Q: What is the target, and where does the antibody sit on it?

A: It is a MerR family transcriptional regulator from Calditrichota, possibly a single domain. The site spans several helices and connecting loops, mixing hydrophobic and charged side chains. All structures and binding changes here come from computational prediction rather than laboratory measurement.

Q: Here is the target sequence: MKGQFFMDEIVRVTMNIDQAELLKVREVCELLSISPHTLRYWEKEFEGYLNPYRSKGGHRLYDDHNIRKLLEIRFLLKEELYSINGAKNRLNISARNR

And here is the starting antibody Fv: VH: QVQLQESGPGLVKPSETLSLTCTVSGGSIRFSPYLWGWIRQPPGKGLEWIGSIHYTGTTFYNPSLKSRVTISVDTSKNQFSLKMNSMTAADTAVYYCARALAYPDPRNPNSVLYYFDYWGQGTLVTVSS VL: QSALTQPPSVSGAPGQRVAISCTGSSADVGAGNNVHWYQQLPRTAPKLLIYGSSSRPSGVPDRFSGSQSGTSASLVITGLQPEDEADYFCQSIDYSAEAIVFGTGTKVTVL

Here is the predicted structure of the unmutated complex.
């Protein structure tokens, strides 16, 4: 495909986080343009698929793996207008969180 | 809240090199999904992407400008910079720095979303003798 | 010869609907690519208005909507207000040129 090197290099750097800092809830909400309530709701609905870390103080922390999954979820729910259950089916996730 | 601020000279003589710095505050430049871009706008005209840089140093340049553009990053200062050689009157423009999000399109793995969510206020650079 | 073409201007009275098209010059620019939209108020920096063809960032009013079909994208402003008077730019990737490209820009005038 035309531009494949351009796209591959963009993805290589933006999705390969060797030394990136983990994000807190506020930073994730800014990046995704969603509210904290929406993020918490998605974490509940997609439990087991989204696995954020916890800081020493109990605050949620997000690595690149979780951010990539959150971007997929947002796209399916906001752009493709899937229901929660439809998005789970599209992502091949069990309806139960395990 | 993330803020971006351009700094550098507003007047450049023909054939000289433009040097601009963007200082990022309220957030870290060291986050992989972000790219840090330079965009310019000649007075009364449209927007032209100059290039972008990842905090690791990887650059992406507009091919039409690539031969005379260098973008660099200094993570210790939370800054990125633009150098543009051989300036002419056609390069007179407002120069913006901006943060971009870039990630794979979940619908089409062969394409990328790439958009600029925060912009600096811009700095006018006039090329005049 | 811009890769993304917009009408130079559109106008409407307060409360009316205006639409701005953004058309790619080839399949490598418009078809299947996400189109993003920016609002530029007079003497200010552009501001992200729509991303991913139809998504609004937090704080953007719902009277702004975006859509995409084929090689063309559209920004619609309903309930036009005086503060909507601005320049509007679409933006996408030109895969064949390997560059980020902006549309030619549309001036919205509120009568």
């Amino acid at each position: 495909m035309k531009g494949q090197f351009f796209m591959d290099e963009i993805v290589r750097v933006t999705m390969n986080i060797d030394q990136a800092e983990l994000l807190k809830v506020r930073e994730v909400c800014e990046l995704l343009s969603i509210s904290p309530h929406t993020l918490r709701y998605w974490e509940k609905e997609f439990e087991g698929y989204l696995n954020p870390y916890r800081s020493k103080g109990g605050h949620r922390l997000y690595d690149d793996h979780n951010i990539r999954k959150l971007l997929e979820i947002r796209f399916l729910l906001k752009e493709e207008l899937y229901s929660i259950n439809g998005a789970k089916n599209r992502l091949n996730i069990s309806a139960r969180n395990r | 809240q993330v803020q971006l601020q351009e700094s550098g000279p507003g007047l450049v003589k023909p054939s000289e090199t433009l040097s601009l710095t963007c200082t990022v505050s309220g957030g870290s430049i060291r986050f992989s999904p972000y790219l840090w871009g330079w965009i310019r706008q000649p007075p009364g005209k449209g927007l032209e992407w100059i290039g972008s840089i990842h905090y690791t140093g990887t650059t992406f340049y507009n091919p039409s400008l690539k031969s005379r553009v260098t973008i660099s990053v200094d993570t210790s200062k939370n800054q990125f910079s633009l150098k543009m050689n051989s300036m002419t009157a056609a390069d007179t423009a407002v120069y913006y720095c901006a943060r971009a999000l870039a990630y794979p399109d979940p619908r089409n793995p062969n394409s990328v979303l790439y958009y600029f969510d925060y912009w600096g206020q811009g700095t006018l650079v006039t090329v005049s003798s | 010869q811009s890769a993304l073409t917009q009408p130079p201007s559109v106008s409407g009275a307060p409360g009316q609907r205006v639409a701005i098209s953004c058309t790619g010059s080839s399949a490598d620019v418009g078809a299947g690519n996400n189109v993003h939209w920016y609002q530029q108020l007079p003497r200010t920096a552009p501001k992200l208005l729509i991303y991913g063809s139809s998504s609004r960032p937090s704080g953007v009013p719902d009277r702004f909507s975006g859509s995409q079909s084929g090689t063309s994208a559209s920004l619609v402003i309903t309930g036009l207000q005086p503060e909507d008077e601005a320049d509007y730019f679409c933006q996408s990737i030109d895969y064949s040129a390997e560059a980020i490209v902006f549309g030619t820009g549309t001036k919205v005038t509120v009568l």

Numbering runs sequentially along each chain. What happens with heavy-chain proline 106 to serine plus light-chain glutamate 98 to serine?

A: Pro106, in CDR-H3, rests on target Phe75, and Glu98, in CDR-L3, lies against target Gly3 and Phe6. Predicted binding is reduced. The variant has no reliable pose, so its contacts cannot be read and neither substitution can be singled out.

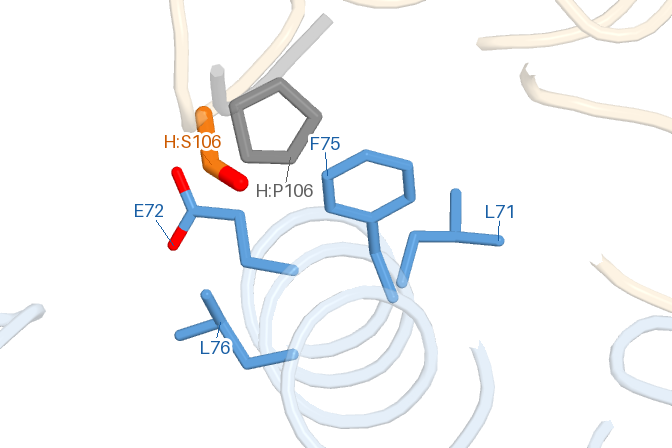
Heavy-chain proline 106 to serine near target Leu71, Glu72, Phe75 and Leu76, with the old side chain gray, the new one orange and target residues blue. Here and below, any dashes link polar atoms that lie close in one sampled model; the text follows the consensus of the predictions, so the two can differ.

Q: What about light-chain tyrosine 51 to aspartate?

A: This framework tyrosine stacks against target Arg74 and hydrogen-bonds to it. Predicted binding is essentially unchanged. Asp51 gives up those contacts and sits near the like-charged target Glu79, so the contacts do not explain the tolerance. The starting design remains the running best.

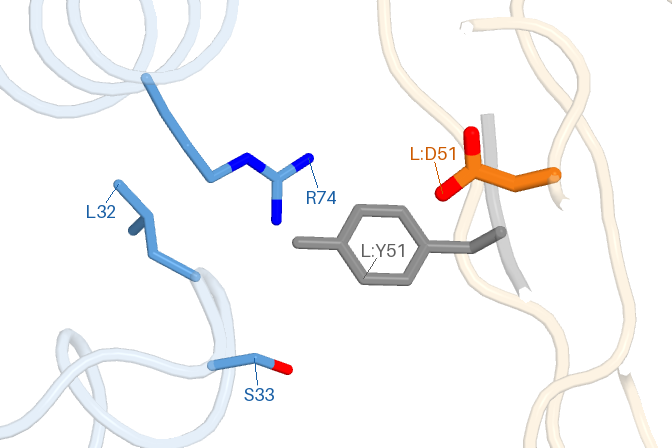
Light-chain tyrosine 51 to aspartate, with target Leu32, Ser33 and Arg74.

Q: And heavy-chain phenylalanine 60 to methionine with valine 112 to tryptophan?

A: Phe60, in CDR-H2, covers target Phe6, Glu9, Ile10 and Val13, while Val112, in CDR-H3, touches target Met7. The modelled interaction gets weaker. Met60 keeps the same partners, and Trp112 adds target Ile10, Val11 and Thr14. However, the pose shifts, and heavy-chain His54 and Ala102 lose hydrogen bonds to target Val13 and Thr14. The bulky tryptophan may displace the antibody, though its effect is not isolated.

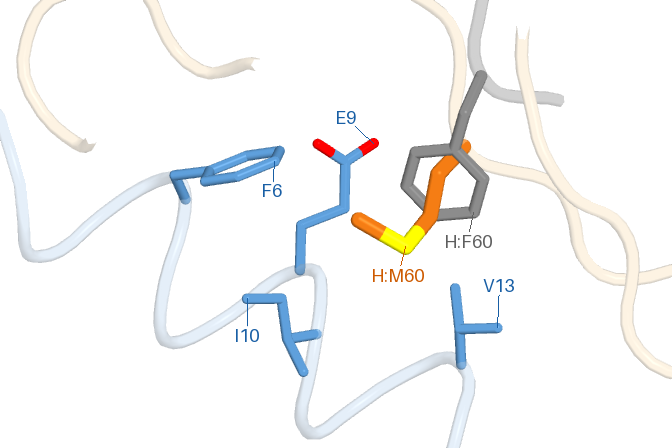
Heavy-chain phenylalanine 60 to methionine, with target Phe6, Glu9, Ile10 and Val13.

Q: Suppose heavy-chain phenylalanine 60 to methionine comes with proline 106 to isoleucine instead?

A: The original residues cover the target's Phe6-to-Val13 patch and Phe75, respectively. This variant ranks lower. Met60 lets go of Val13, while Ile106 keeps Phe75, reaches target Glu72 and hydrogen-bonds through its backbone to target Arg90. Losing proline's rigidity might outweigh those additions, but either substitution could be responsible.

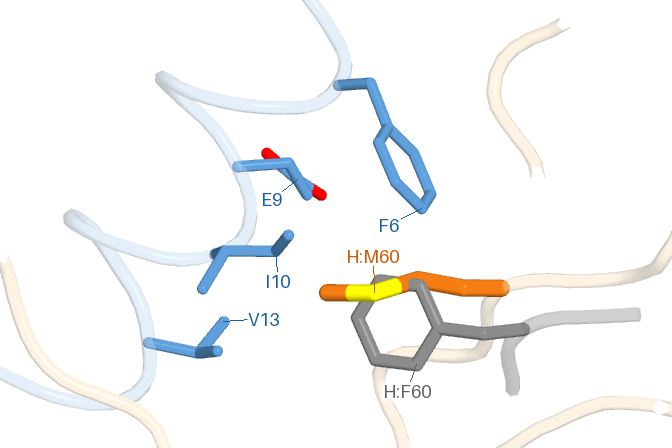
Heavy-chain phenylalanine 60 to methionine beside target Phe6, Glu9, Ile10 and Val13.

Q: What does heavy-chain serine 111 to aspartate do?

A: Ser111, in CDR-H3, only grazes target Met7. The variant ranks about level with the running best. Asp111 is just as peripheral, which probably lets it carry a charge harmlessly, although some contacts rearrange elsewhere.

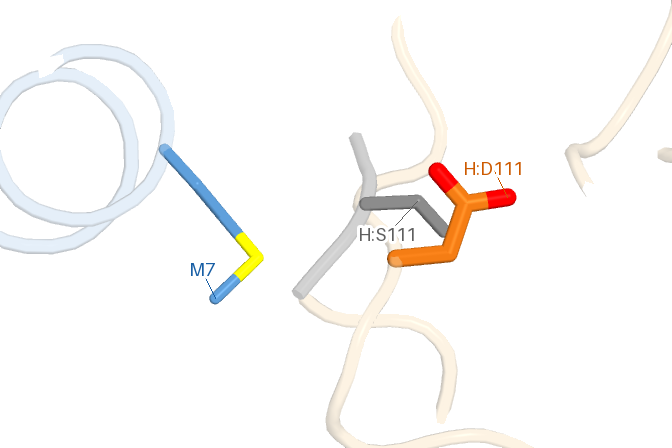
Heavy-chain serine 111 to aspartate, with target Met7.

Q: How about heavy-chain leucine 101 to isoleucine?

A: Leu101, in CDR-H3, makes a hydrophobic contact with target Leu31. Predicted binding is improved, and this becomes the running best. Ile101 keeps that contact, and heavy-chain Tyr103 now also meets target Met15. Isoleucine branches closer to the backbone, which may settle the loop into a better fit.

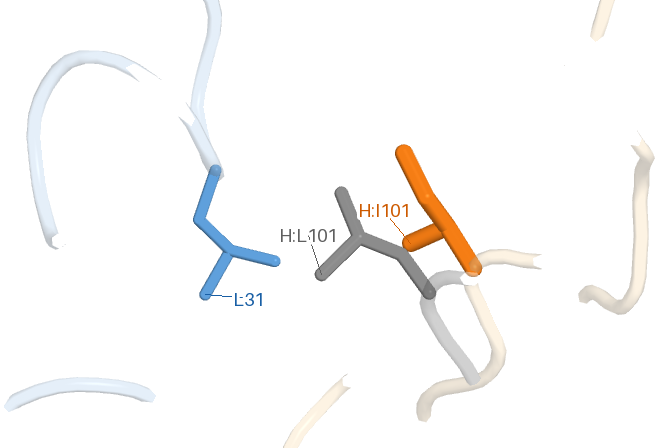
Heavy-chain leucine 101 to isoleucine, with target Leu31.

Q: With Ile101 in place, what about heavy-chain arginine 30 to lysine?

A: Arg30, in CDR-H1, brushes target Glu21. There is no appreciable change in predicted binding, so the substitution is not kept. Lys30 forms a salt bridge with Glu21, but such pairs often yield little when water competes for both charges.

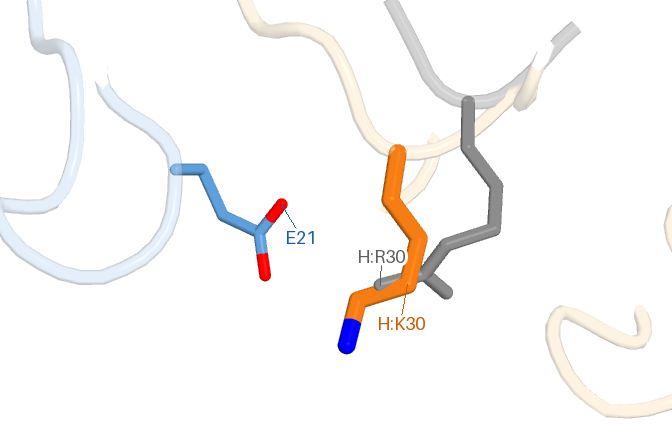
Heavy-chain arginine 30 to lysine, with target Glu21.

Q: And heavy-chain tyrosine 34 to phenylalanine with light-chain alanine 99 to arginine?

A: Tyr34, in CDR-H1, leans on target Leu31, and Ala99, in CDR-L3, hardly reaches target Phe6. The pair is predicted to diminish binding. Both new residues keep similar contacts, but the pose moves. Heavy-chain Pro33 leaves Leu31, and heavy-chain Arg99 loses its salt bridge to target Glu30, so the cost may be indirect.

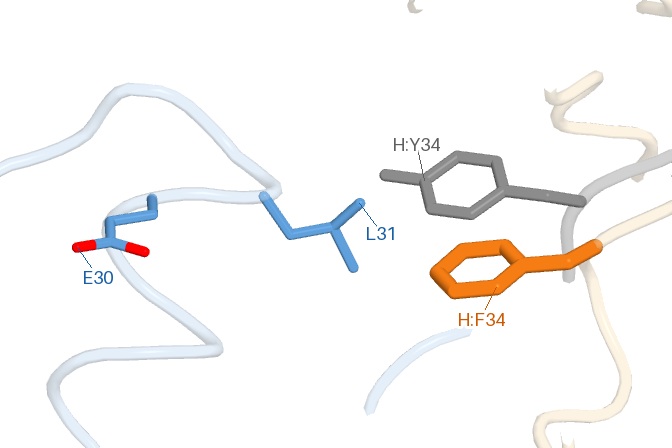
Heavy-chain tyrosine 34 to phenylalanine, with target Glu30 and Leu31.

Q: What happens with heavy-chain leucine 35 to phenylalanine?

A: Leu35, in CDR-H1, sits against target Thr14. The modelled interaction gets much weaker. Phe35 contacts target Ile10 and Val13 instead, while heavy-chain Phe60 loses Val13 and Tyr103 loses target Met15. The larger ring probably crowds a surface that its neighbours already cover.

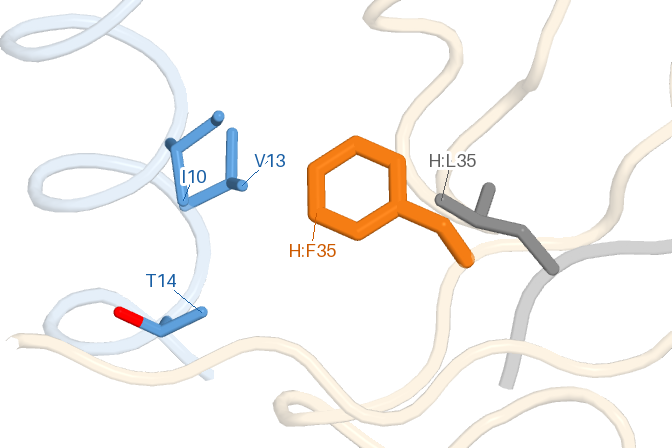
Heavy-chain leucine 35 to phenylalanine, with target Ile10, Val13 and Thr14.

Q: What about light-chain alanine 99 to arginine alone?

A: Ala99 lies at the fringe of target Phe6. Predicted binding holds steady, and the arginine stays equally marginal. The earlier paired loss therefore seems to come from heavy-chain Phe34 or from the combination.

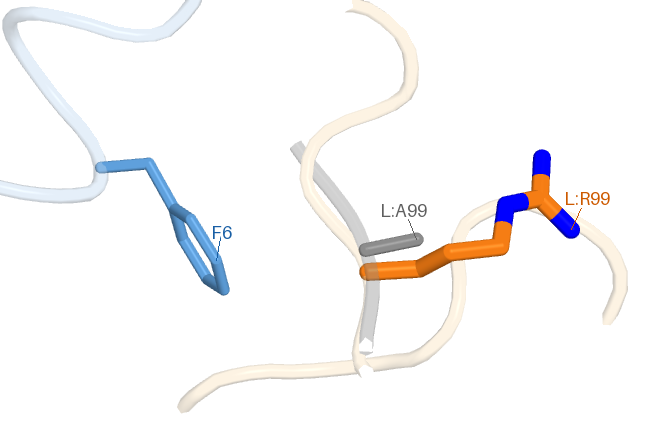
Light-chain alanine 99 to arginine, with target Phe6.

Q: How does heavy-chain phenylalanine 60 to tyrosine fare with alanine 102 to threonine?

A: Phe60 spans target Phe6, Glu9, Ile10 and Val13, and the backbone of Ala102, in CDR-H3, hydrogen-bonds to target Thr14. This variant is far inferior by the score. Tyr60 retains only Glu9 and Ile10, Thr102 trades the hydrogen bond for packing on Ile10 and Thr14, and heavy-chain His54 loses its bond to Val13. Both substitutions add bulk and a hydroxyl against one largely hydrophobic helix face, so either could spoil the fit.

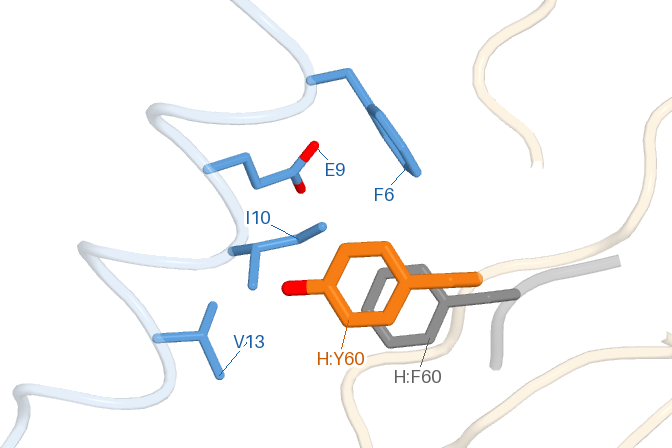
Heavy-chain phenylalanine 60 to tyrosine, with target Phe6, Glu9, Ile10 and Val13.

Q: And heavy-chain arginine 30 to lysine with proline 33 to leucine?

A: Arg30 skims target Glu21, and Pro33, also in CDR-H1, rests on target Leu31. Together the substitutions are predicted to boost binding greatly, giving a new running best. Lys30 lies against target Gln19 and Glu21, hydrogen-bonding to the backbone of each, and heavy-chain Ser28 also engages Glu21. Leu33 makes only glancing contact with target Thr14, Asp64, Ile67, Arg68 and Leu71.

Since Lys30 alone makes little difference, removing the proline may free the loop to take a better shape. Leu33 is not tested alone, so the gain may need both.

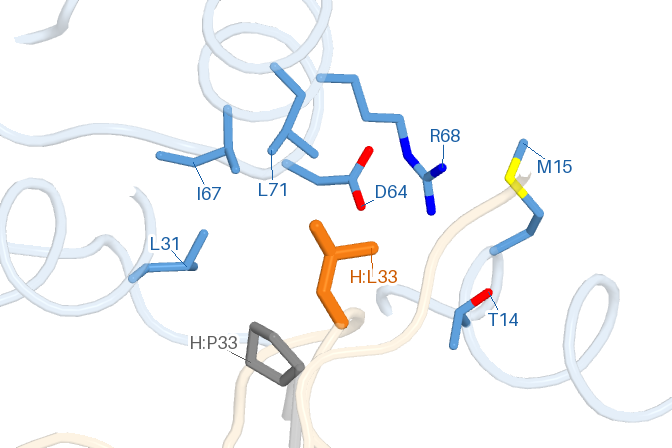
Heavy-chain proline 33 to leucine, with target Thr14, Leu31, Asp64, Ile67, Arg68 and Leu71.

Q: Carrying Lys30, Leu33 and Ile101 forward, what about heavy-chain tyrosine 34 to leucine?

A: Tyr34 still leans on target Leu31. Predicted binding is about the same. Leu34 scarcely reaches Leu31, and heavy-chain Arg107 loses a salt bridge to target Glu79. Neither contact appears essential here, perhaps because heavy-chain Phe31 and Ile101 also cover Leu31.

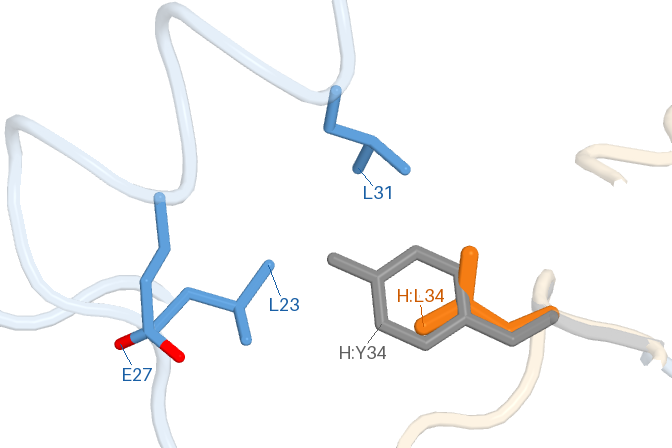
Heavy-chain tyrosine 34 to leucine, with target Leu23, Glu27 and Leu31.

Q: What of heavy-chain phenylalanine 31 to isoleucine plus light-chain glutamate 98 to serine?

A: Phe31, in CDR-H1, nestles among target Leu23, Leu31, Asp63, Asp64 and Ile67, while Glu98 touches target Phe6. Predicted binding is sharply reduced. Ile31 reaches only target Glu21 and Leu23, and heavy-chain Lys30 loses its bond to target Gln19. Ser98 keeps Phe6. The ring may anchor CDR-H1, but Ser98 appears in another lower-ranked variant too and cannot be cleared.

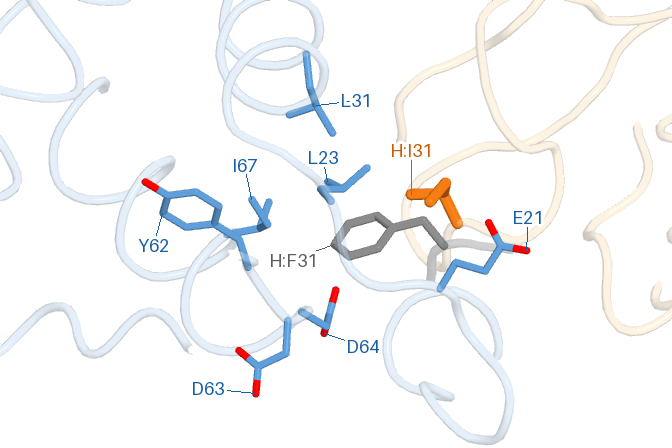
Heavy-chain phenylalanine 31 to isoleucine, with target Glu21, Leu23, Leu31, Asp63, Asp64 and Ile67.

Q: And heavy-chain serine 32 to leucine with phenylalanine 60 to tyrosine?

A: Ser32, in CDR-H1, hydrogen-bonds to target Asp64, and Phe60 covers its usual helical patch. This variant ranks far lower. The pose shifts, with Leu32 lying along target Thr14 through Ile17 and Ala20, and Tyr60 keeping only Phe6 and Ile10. Heavy-chain Val2 and Ser28 lose hydrogen bonds to target Glu30 and Glu27. Leucine cannot replace serine's hydrogen bond and may push the loop aside, though Tyr60 could also contribute.

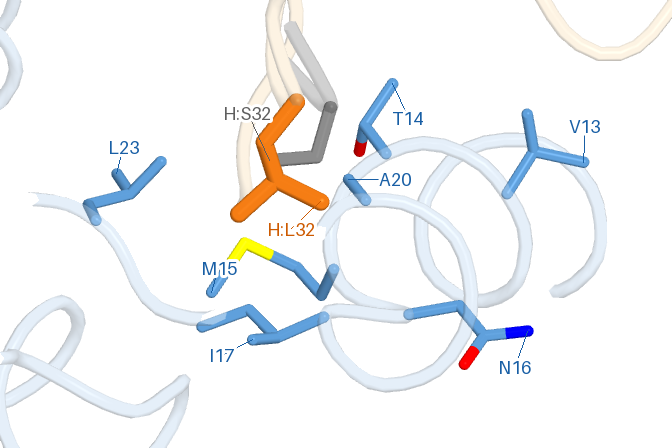
Heavy-chain serine 32 to leucine, with the old binder laid onto the new pose near target Thr14, Met15, Asn16, Ile17 and Ala20.

Q: What does light-chain alanine 99 to arginine do on this running best?

A: Ala99 remains on the edge of target Phe6. Again, predicted binding is unchanged. The arginine finds no new partner, suggesting that this position lies mostly outside the interface.

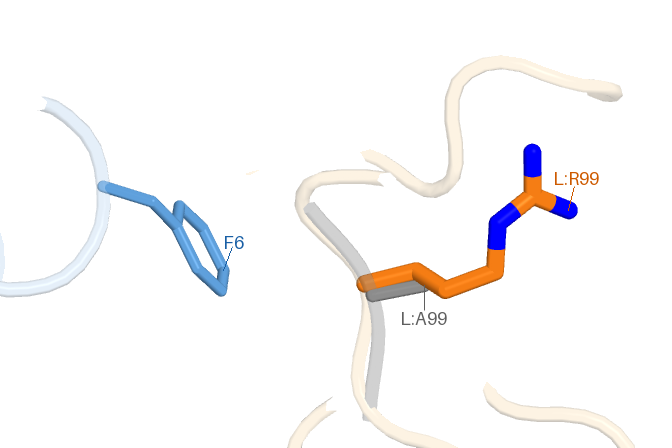
Light-chain alanine 99 to arginine beside target Phe6.

Q: How about heavy-chain phenylalanine 60 to leucine?

A: The ring lies across target Phe6, Glu9, Ile10 and Val13. The variant ranks roughly equal and is not kept. Leu60 retains only Glu9, so the ring's broad coverage apparently matters less than its contacts suggest.

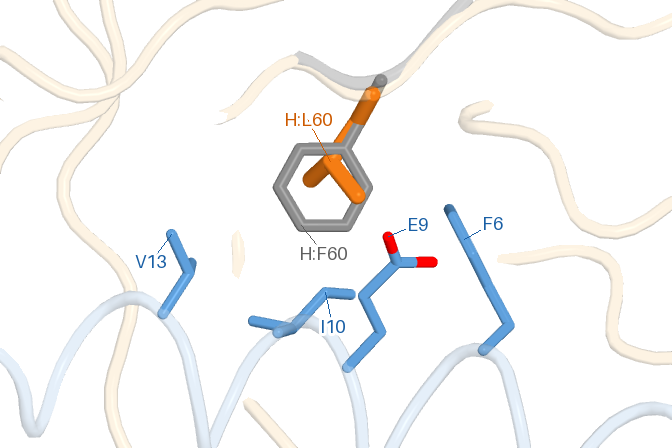
Heavy-chain phenylalanine 60 to leucine, with target Phe6, Glu9, Ile10 and Val13.

Q: And heavy-chain phenylalanine 60 to tryptophan?

A: Starting from the same Phe60 contacts, the modelled interaction gets weaker. Trp60 keeps every partner, but heavy-chain His54 loses its bond to the target Val13 backbone, Thr56 leaves target Asn16, and Val112 leaves target Ile10. Extra bulk probably disturbs the neighbours, which would also fit the tyrosine variants.

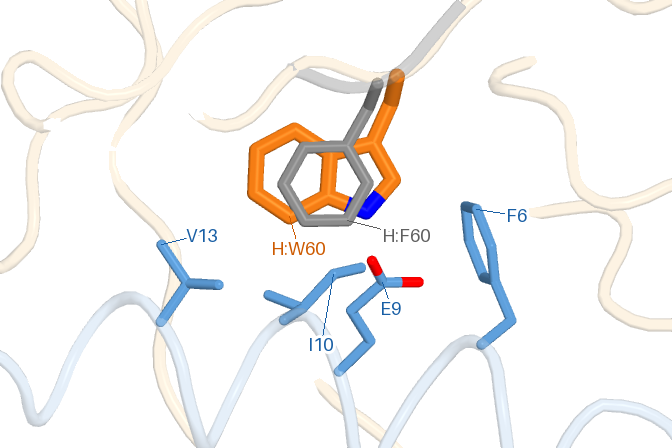
Heavy-chain phenylalanine 60 to tryptophan, with target Phe6, Glu9, Ile10 and Val13.

Q: Which design is best overall?

A: It carries heavy-chain arginine 30 to lysine, proline 33 to leucine and leucine 101 to isoleucine. Its predicted binding is greatly improved over the start, with a confidently modelled interface.

Its sequence is: VH: QVQLQESGPGLVKPSETLSLTCTVSGGSIKFSLYLWGWIRQPPGKGLEWIGSIHYTGTTFYNPSLKSRVTISVDTSKNQFSLKMNSMTAADTAVYYCARAIAYPDPRNPNSVLYYFDYWGQGTLVTVSS VL: QSALTQPPSVSGAPGQRVAISCTGSSADVGAGNNVHWYQQLPRTAPKLLIYGSSSRPSGVPDRFSGSQSGTSASLVITGLQPEDEADYFCQSIDYSAEAIVFGTGTKVTVL

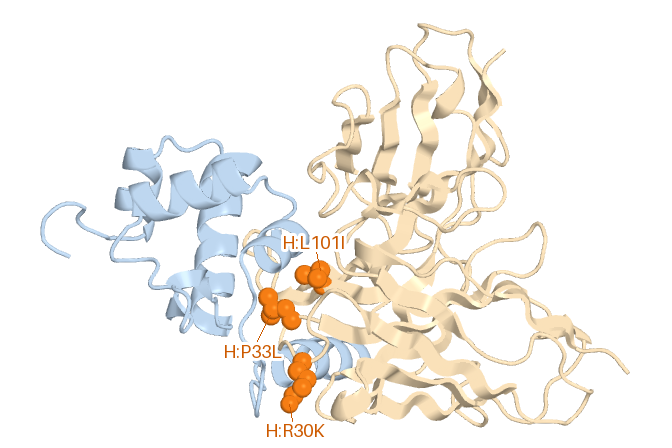
The whole final complex, with the target pale blue, the binder pale orange and side chains that differ from the start as orange spheres.

Q: What does this target want from a binder?

A: The predictions favor heavy-chain Lys30 together with Leu33, in a loop that hydrogen-bonds to target Gln19 and Glu21, and the branched, hydrophobic Ile101 against target Leu31. Aromatic Phe31 among target Leu23, Leu31 and Ile67, and small, polar Ser32 at target Asp64, look worth keeping, though that evidence comes from paired substitutions.

Across the interface, heavy-chain Tyr103, Pro106 and Arg107 supply a ring, a rigid nonpolar surface and a positive charge to target Leu71, Arg74, Phe75, Glu79 and Glu80. Their individual worth is untested. Heavy-chain 111 and light-chain 51 and 99 accept charged residues without predicted gain.

Along the target's Phe6-to-Thr14 helix, the predictions favor moderately sized hydrophobic residues: leucine at heavy-chain 35, and phenylalanine or leucine at 60. Avoid enlarging those, be wary of bulk at heavy-chain 102 and 112, and preserve the bond from heavy-chain His54 to the target Val13 backbone.